User: The target is a Txe/YoeB family addiction module toxin from Lactobacillus.

Target sequence: MDLIWTDRAWNEYLTWYSKGESKIVKRINKLIEDIKRHPYTGIGRPEGMQKDSQHRWARRVTHSDRLVYCIEDHRLVIYSCMTHYEGFKNDK

Starting minibinder: QSAIEKLAAKGSYSLEAILDAMMDIAFDTVEEAEEKSGVDPEAIENVGFDQFDIAKESAKSTDFKSLEDAVNFVRRFEKRLLRNVRRFIEAQ

Here is the predicted structure of the unmutated complex.
Amino acid sequence: MDLIWTDRAWNEYLTWYSKGESKIVKRINKLIEDIKRHPYTGIGRPEGMQKDSQHRWARRVTHSDRLVYCIEDHRLVIYSCMTHYEGFKNDK
Amino acid sequence: QSAIEKLAAKGSYSLEAILDAMMDIAFDTVEEAEEKSGVDPEAIENVGFDQFDIAKESAKSTDFKSLEDAVNFVRRFEKRLLRNVRRFIEAQ
């Protein structure tokens, strides 16, 4: 499955890396590999984003950060990985 | 340097600092348990995230009056997390 980064997601990934957050980078890599094996189950409490017209999913990176993604035509698209998505909050 | 030592060194006992410390502990605990037990990573991680989510709600309703209060809260979380992860693994 091809991996595609949006500009935002790639810049956020590089930001984690440049800040020396090696645990977070490893976490994101682990999440991506798990998504490739089973896109909607597995580690990171995968959750479909409610009210999202693009039917994106999220997995937990940190207590406040999410990996936002979708699967399109057998491609994994990463939309963000640093702060929570505007239309989605880690709020109960 | 442990997450508790980092929290103490920051000198901040804000909710964000407490949640950061607890999430770091949860990831390290879950990762170690996955490596040592061979139990399904999703199952172990779900136990860890459940414990984190419970502690997060408790922290949101707690008025922390000192760094010592925050450190003690995080230590209690770590103890409960370890107990619950170990108990889960033993039941497998």

Advisor: All structures and binding changes described here are computed predictions, not experimental observations.

User: What does E16Q/E42F do to the starting binder?

Advisor: It is predicted to bind more weakly, so the starting design remains the baseline. On binder helix 2, Q16 keeps the hydrogen bond that E16 makes to target H63. On helix 3, F42 rests against target G42, as E42 does. Losing negative charge near a basic surface may hurt, as may the added bulk, but neither substitution can be singled out.

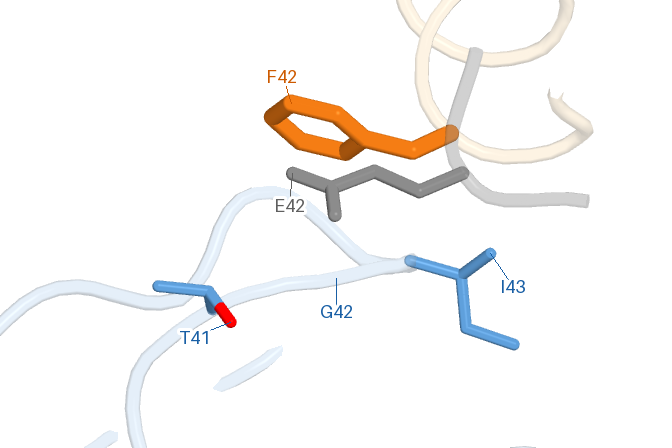
E42F beside target T41, G42 and I43, with the old side chain gray, the new one orange and target residues blue. Here and below, any dashes link polar atoms that lie close in one sampled model; a bond that most other predictions lack is treated as absent in the text.

User: What about M23F/E42A?

Advisor: This design is predicted to bind more tightly and becomes the baseline. On helix 2, M23 lies against target T62 and H63, and the phenylalanine ring also reaches V61. The small A42 keeps contact with target G42 and adds I43. Both plausibly improve the fit against the target's loops, though their contributions cannot be separated.

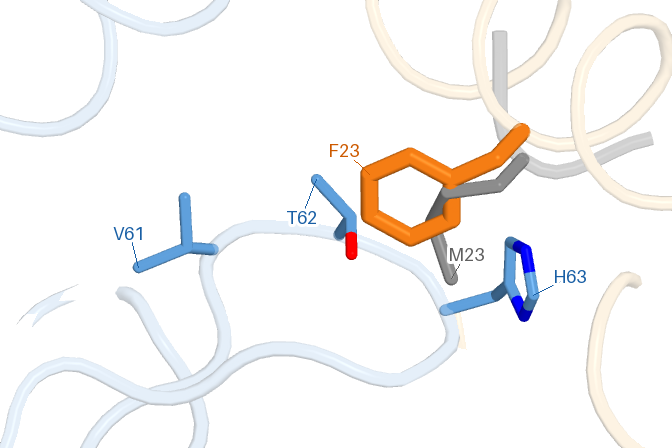
M23F with target V61, T62 and H63.

User: How does F27E/E45F fare?

Advisor: Weaker binding is predicted, and the baseline stays. Binder E27 retains the phenylalanine's contact with target R27 and adds a salt bridge to it. F45 lies against target I43 and G44, but gives up E45's salt bridge to R27 and hydrogen bond to the G44 backbone. Binder D24, A42 and N46 also lose contacts with target K23, I43 and R45, respectively. The new bridge may be too little to offset these losses.

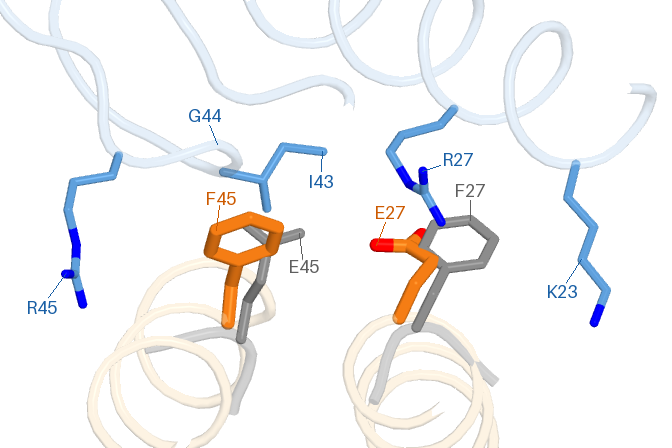
F27E/E45F with target K23, R27, I43, G44 and R45.

User: And F49T, on helix 3?

Advisor: Predicted binding is about the same, so F49 stays. Its ring covers target G44, R45 and R60, while threonine touches just the arginines. The binder also shifts: its L15 and L19 meet target F88, and its F23 meets target I24. Meanwhile, binder D20 and F23 let go of target H63, and binder F27 leaves target R27. These gains and losses may cancel.

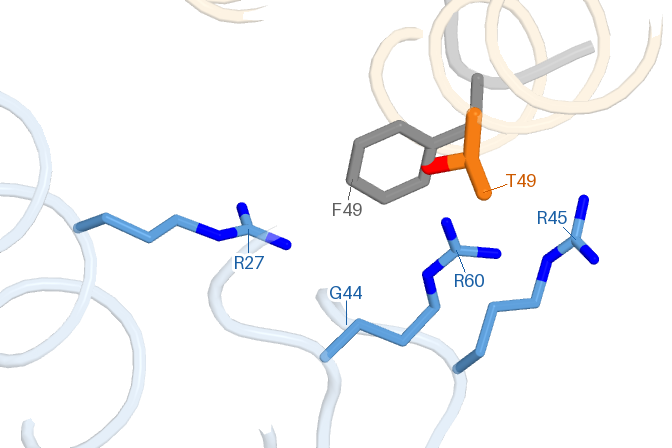
F49T near target R27, G44, R45 and R60.

User: What happens with A42Y?

Advisor: The design is predicted to bind more weakly and is set aside. Alanine fits against target G42 and I43, whereas tyrosine touches only G42, and binder F49 loses contact with target G44 and R60. A large ring here probably keeps helix 3 from settling against the loop.

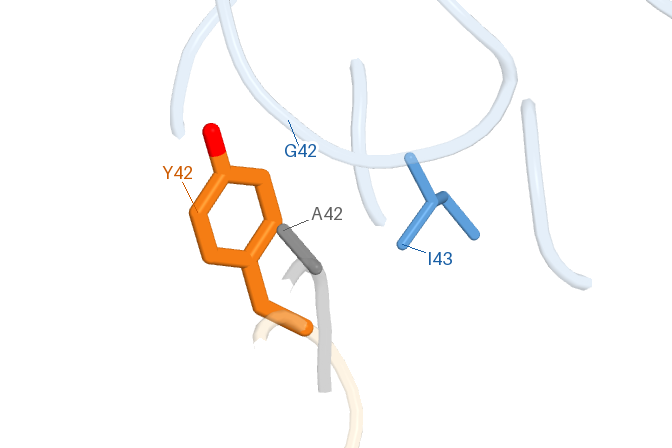
A42Y beside target G42 and I43.

User: What does D53K do?

Advisor: It is predicted to bind far more weakly, so D53 is retained. This helix 3 aspartate forms salt bridges with target R45 and R60, while lysine finds no lasting partner. Binder A42 also loses target I43, and binder F49 loses target G44 and R60. The likely cause is that a positive charge facing the arginines turns attraction into repulsion.

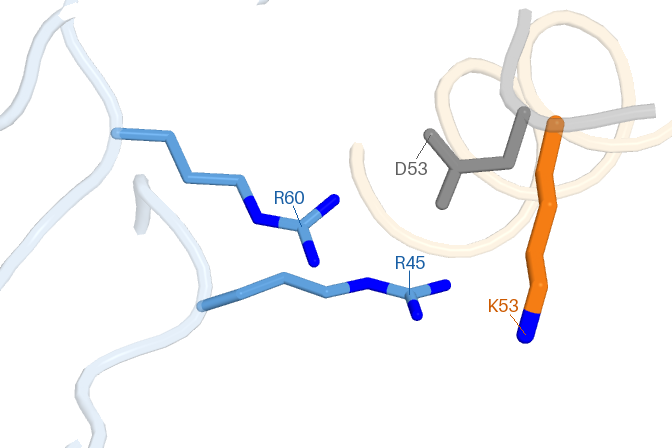
D53K with target R45 and R60.

User: How about P41E?

Advisor: Tighter binding is predicted, and P41E joins M23F/E42A in the baseline. The helix 3 proline only grazes target I43. Glutamate rests against it and forms a salt bridge with target K30, while binder F27 gains contact with target V61. Glutamate seems well suited here, offering a carbon stem to the isoleucine and a charged tip to the lysine.

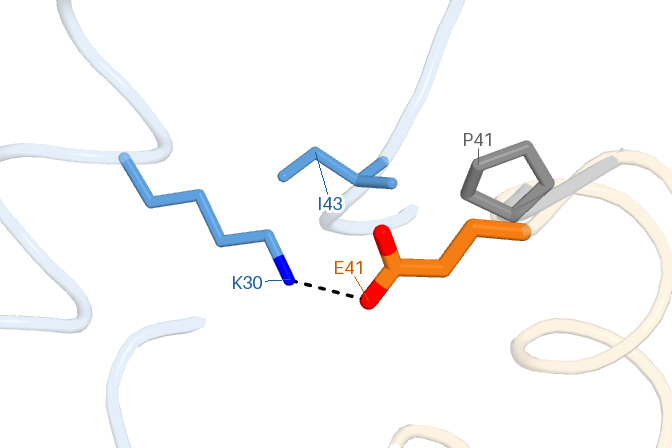
P41E with target K30 and I43.

User: What about E41Q at that same position?

Advisor: This design is predicted to bind more weakly, so E41 stays. Glutamine preserves the contact with target I43 but loses the salt bridge to target K30, which pairs with binder E31 instead. Since glutamine and glutamate are similar in size, the comparison suggests that the charge at binder position 41 matters.

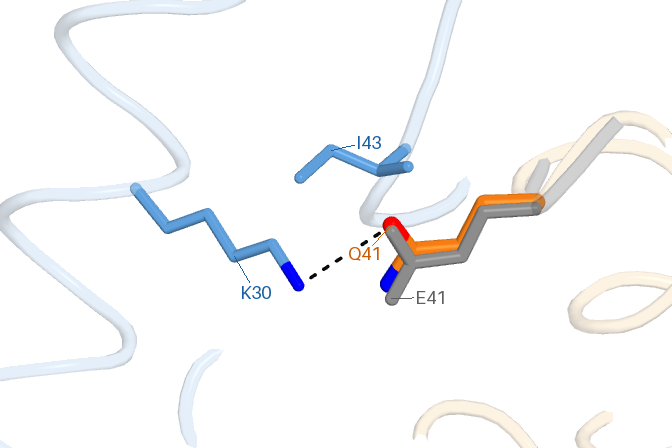
E41Q with target K30 and I43.

User: How does D24F compare with the baseline?

Advisor: Predicted binding is essentially unchanged, and the substitution is not kept. On helix 2, D24's salt bridge to target K23 gives way to a ring lying against target K23 and I24. Binder E31 also gains a bridge to target K30. The new contacts may roughly repay the lost one.

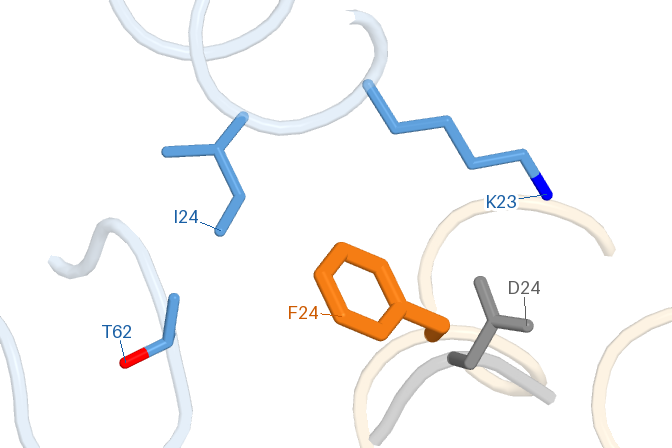
D24F near target K23, I24 and T62.

User: What comes of D20N/F49N?

Advisor: Much weaker binding is predicted, so the baseline holds. N20 hydrogen-bonds to target H63 as D20 does, but N49 touches only target R45, losing G44 and R60. Binder N46 loses its hydrogen bond to target R45. Binder F27 trades target V61 for K23, and binder F23 picks up V61. Losing the F49 ring may contribute, but threonine is tolerated there, so asparagine's greater polarity or the missing D20 charge could also matter.

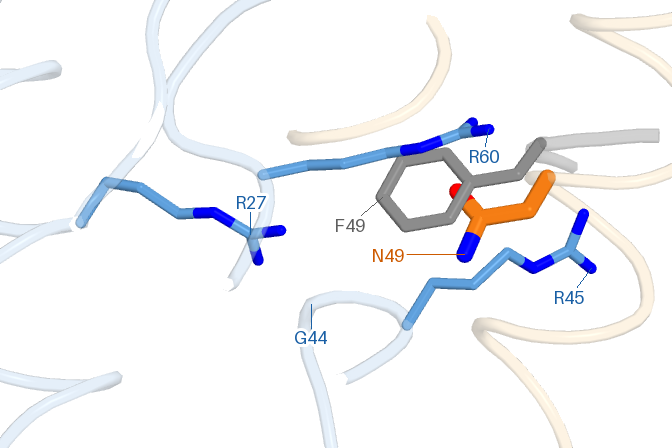
F49N near target R27, G44, R45 and R60.

User: And D28E, on helix 2?

Advisor: It is predicted to bind about as tightly as the baseline, which keeps D28. The aspartate forms a salt bridge with target K23, whereas the longer glutamate has no consistent target contact, and binder F27 loses target V61. This particular bridge appears to contribute little.

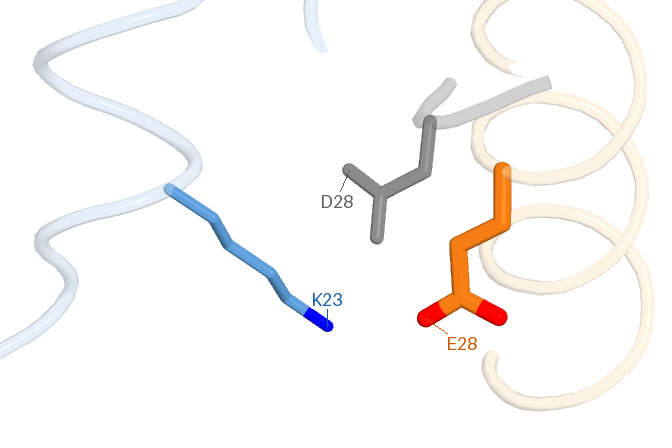
D28E with target K23.

User: What is the result for E16Q/D50Q?

Advisor: The design is predicted to bind far more weakly and is dropped. Q16 still hydrogen-bonds to target H63, but Q50, on helix 3, only brushes target R45, where D50 makes a salt bridge. Binder D24 and E31 gain contacts with target K23 and K30, respectively, and binder F27 loses target V61. The lost bridge is a plausible cause, although E16Q also removes a charge and may share responsibility.

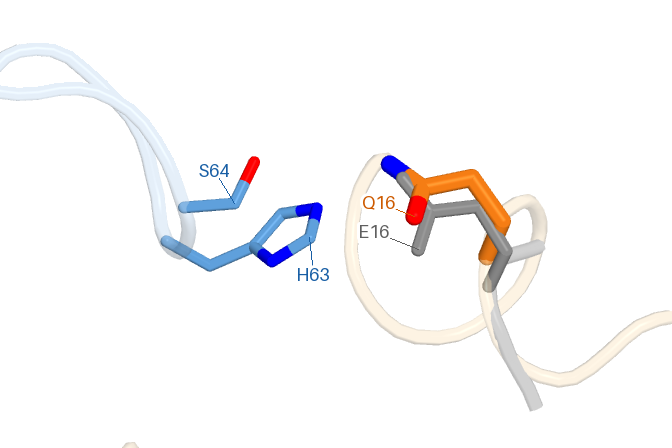
E16Q beside target H63 and S64.

User: What does F27D do?

Advisor: The prediction shows no real change in binding, so the baseline stays. The binder's ring lies against target R27 and V61. Aspartate replaces that packing with a salt bridge to R27, while binder F23 takes up V61. The exchange looks even, suggesting that the ring is dispensable.

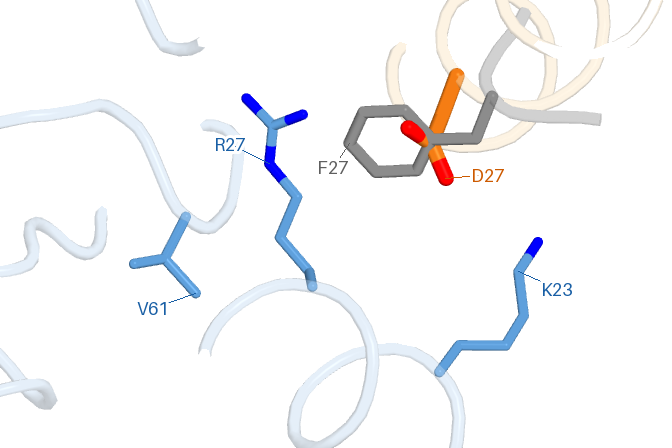
F27D with target K23, R27 and V61.

User: And F27V?

Advisor: This design is predicted to bind more tightly, and F27V is carried into the baseline. Valine keeps the contact with target R27 and leaves target V61 to binder F23, while binder E31 gains a salt bridge to target K30. A compact nonpolar residue may preserve packing while giving its neighbours room. F23 also reaches V61 with F27D, however, so that contact alone does not explain the gain.

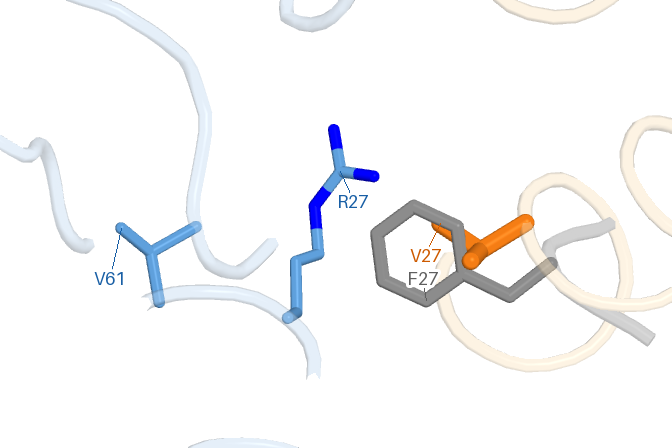
F27V with target R27 and V61.

User: How does F23A/E45Q fare?

Advisor: It is predicted to bind far more weakly, and neither substitution is kept. In the baseline, binder F23 lies along target R60, V61, T62 and H63, and binder E45 engages target R27, I43 and the G44 backbone. The variant cannot be placed reliably on the target, so its contacts are unknown. Removing both the ring and the charge may undermine helices 2 and 3 together.

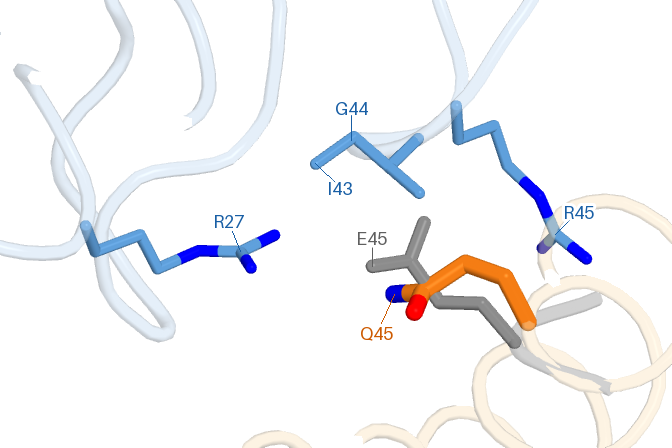
E45Q, with the variant laid onto the baseline's pose, near target R27, I43, G44 and R45.

User: What about E16D/A91S?

Advisor: Predicted binding stays level, and the baseline is unchanged. The shorter D16 keeps the hydrogen bond to target H63 but loses E16's packing against it, apparently at little cost. Binder position 91, on helix 4, makes no persistent target contact as either alanine or serine.

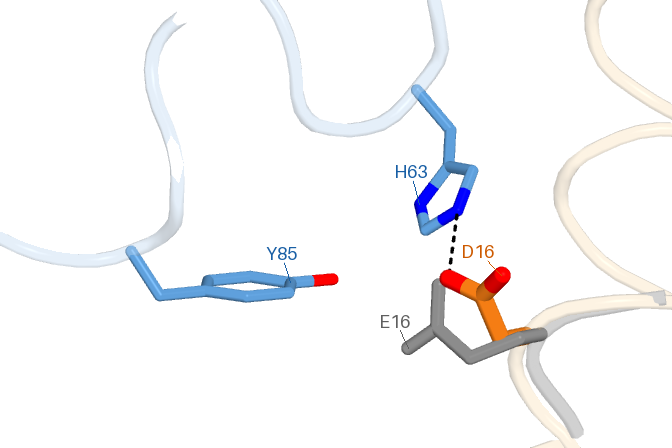
E16D near target H63 and Y85.

User: What happens with E31T?

Advisor: The design is predicted to bind about equally well, so E31 remains. This helix 2 glutamate forms a salt bridge with target K30, which threonine scarcely reaches. The bridge may be redundant, since binder E41 also pairs with that lysine.

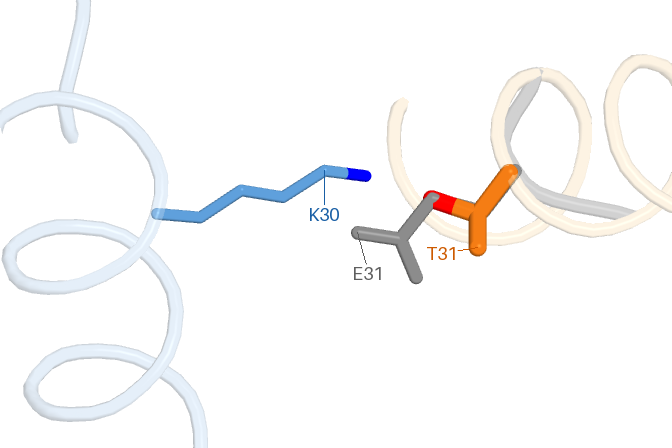
E31T with target K30.

User: And F23N?

Advisor: Far weaker binding is predicted, so F23 stays. Its ring spans target R60 through H63, while asparagine only touches T62 and hydrogen-bonds to the H63 backbone. Binder E16 also loses its hydrogen bond to target H63, and binder V27 loses target R27. A new polar contact seems a poor replacement for broad nonpolar coverage here.

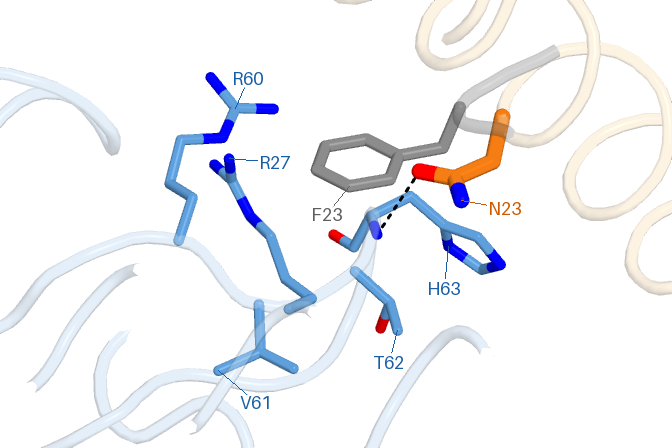
F23N with target R27, R60, V61, T62 and H63.

User: Which design comes out best overall?

Advisor: The one carrying M23F/F27V/P41E/E42A. It is predicted to bind far more tightly than the starting design, and its interface is modelled with confidence.

Final sequence: QSAIEKLAAKGSYSLEAILDAMFDIAVDTVEEAEEKSGVDEAAIENVGFDQFDIAKESAKSTDFKSLEDAVNFVRRFEKRLLRNVRRFIEAQ

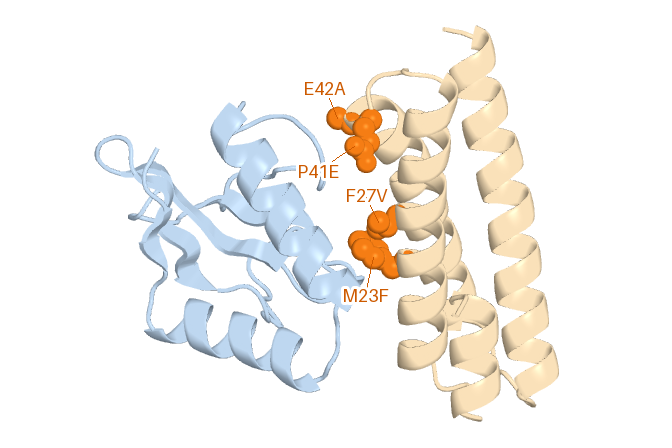
The whole final complex, with the target pale blue, the binder pale orange and side chains that differ from the start as orange spheres.

User: What does this target want from a binder?

Advisor: The predictions favor close nonpolar packing surrounded by well-placed acids. On binder helix 2, they favor a large hydrophobic residue, F23, against the target's R60 to H63 stretch, and a compact valine at position 27 against target R27. Binder E16, L19 and D20, with F52 from helix 3, gather around target H63, though their individual importance is unsettled.

On helix 3, the clearest preferences are for acids: E41 facing target K30, and D53 facing target R45 and R60. Binder E45 and D50, paired with target R27 and R45 respectively, also look worth keeping, although that evidence comes from combined substitutions. A small residue at binder position 42 suits target G42 and I43. Binder F49 covers the nearby arginines, but threonine is tolerated with a shifted pose.

The predictions argue against a positive charge at binder position 53, a neutral replacement for E41, a bulky ring at 42 and a small polar residue at 23. Salt bridges are not equally valuable: those made by binder D24, D28 and E31 can each be lost or traded with little change in predicted binding.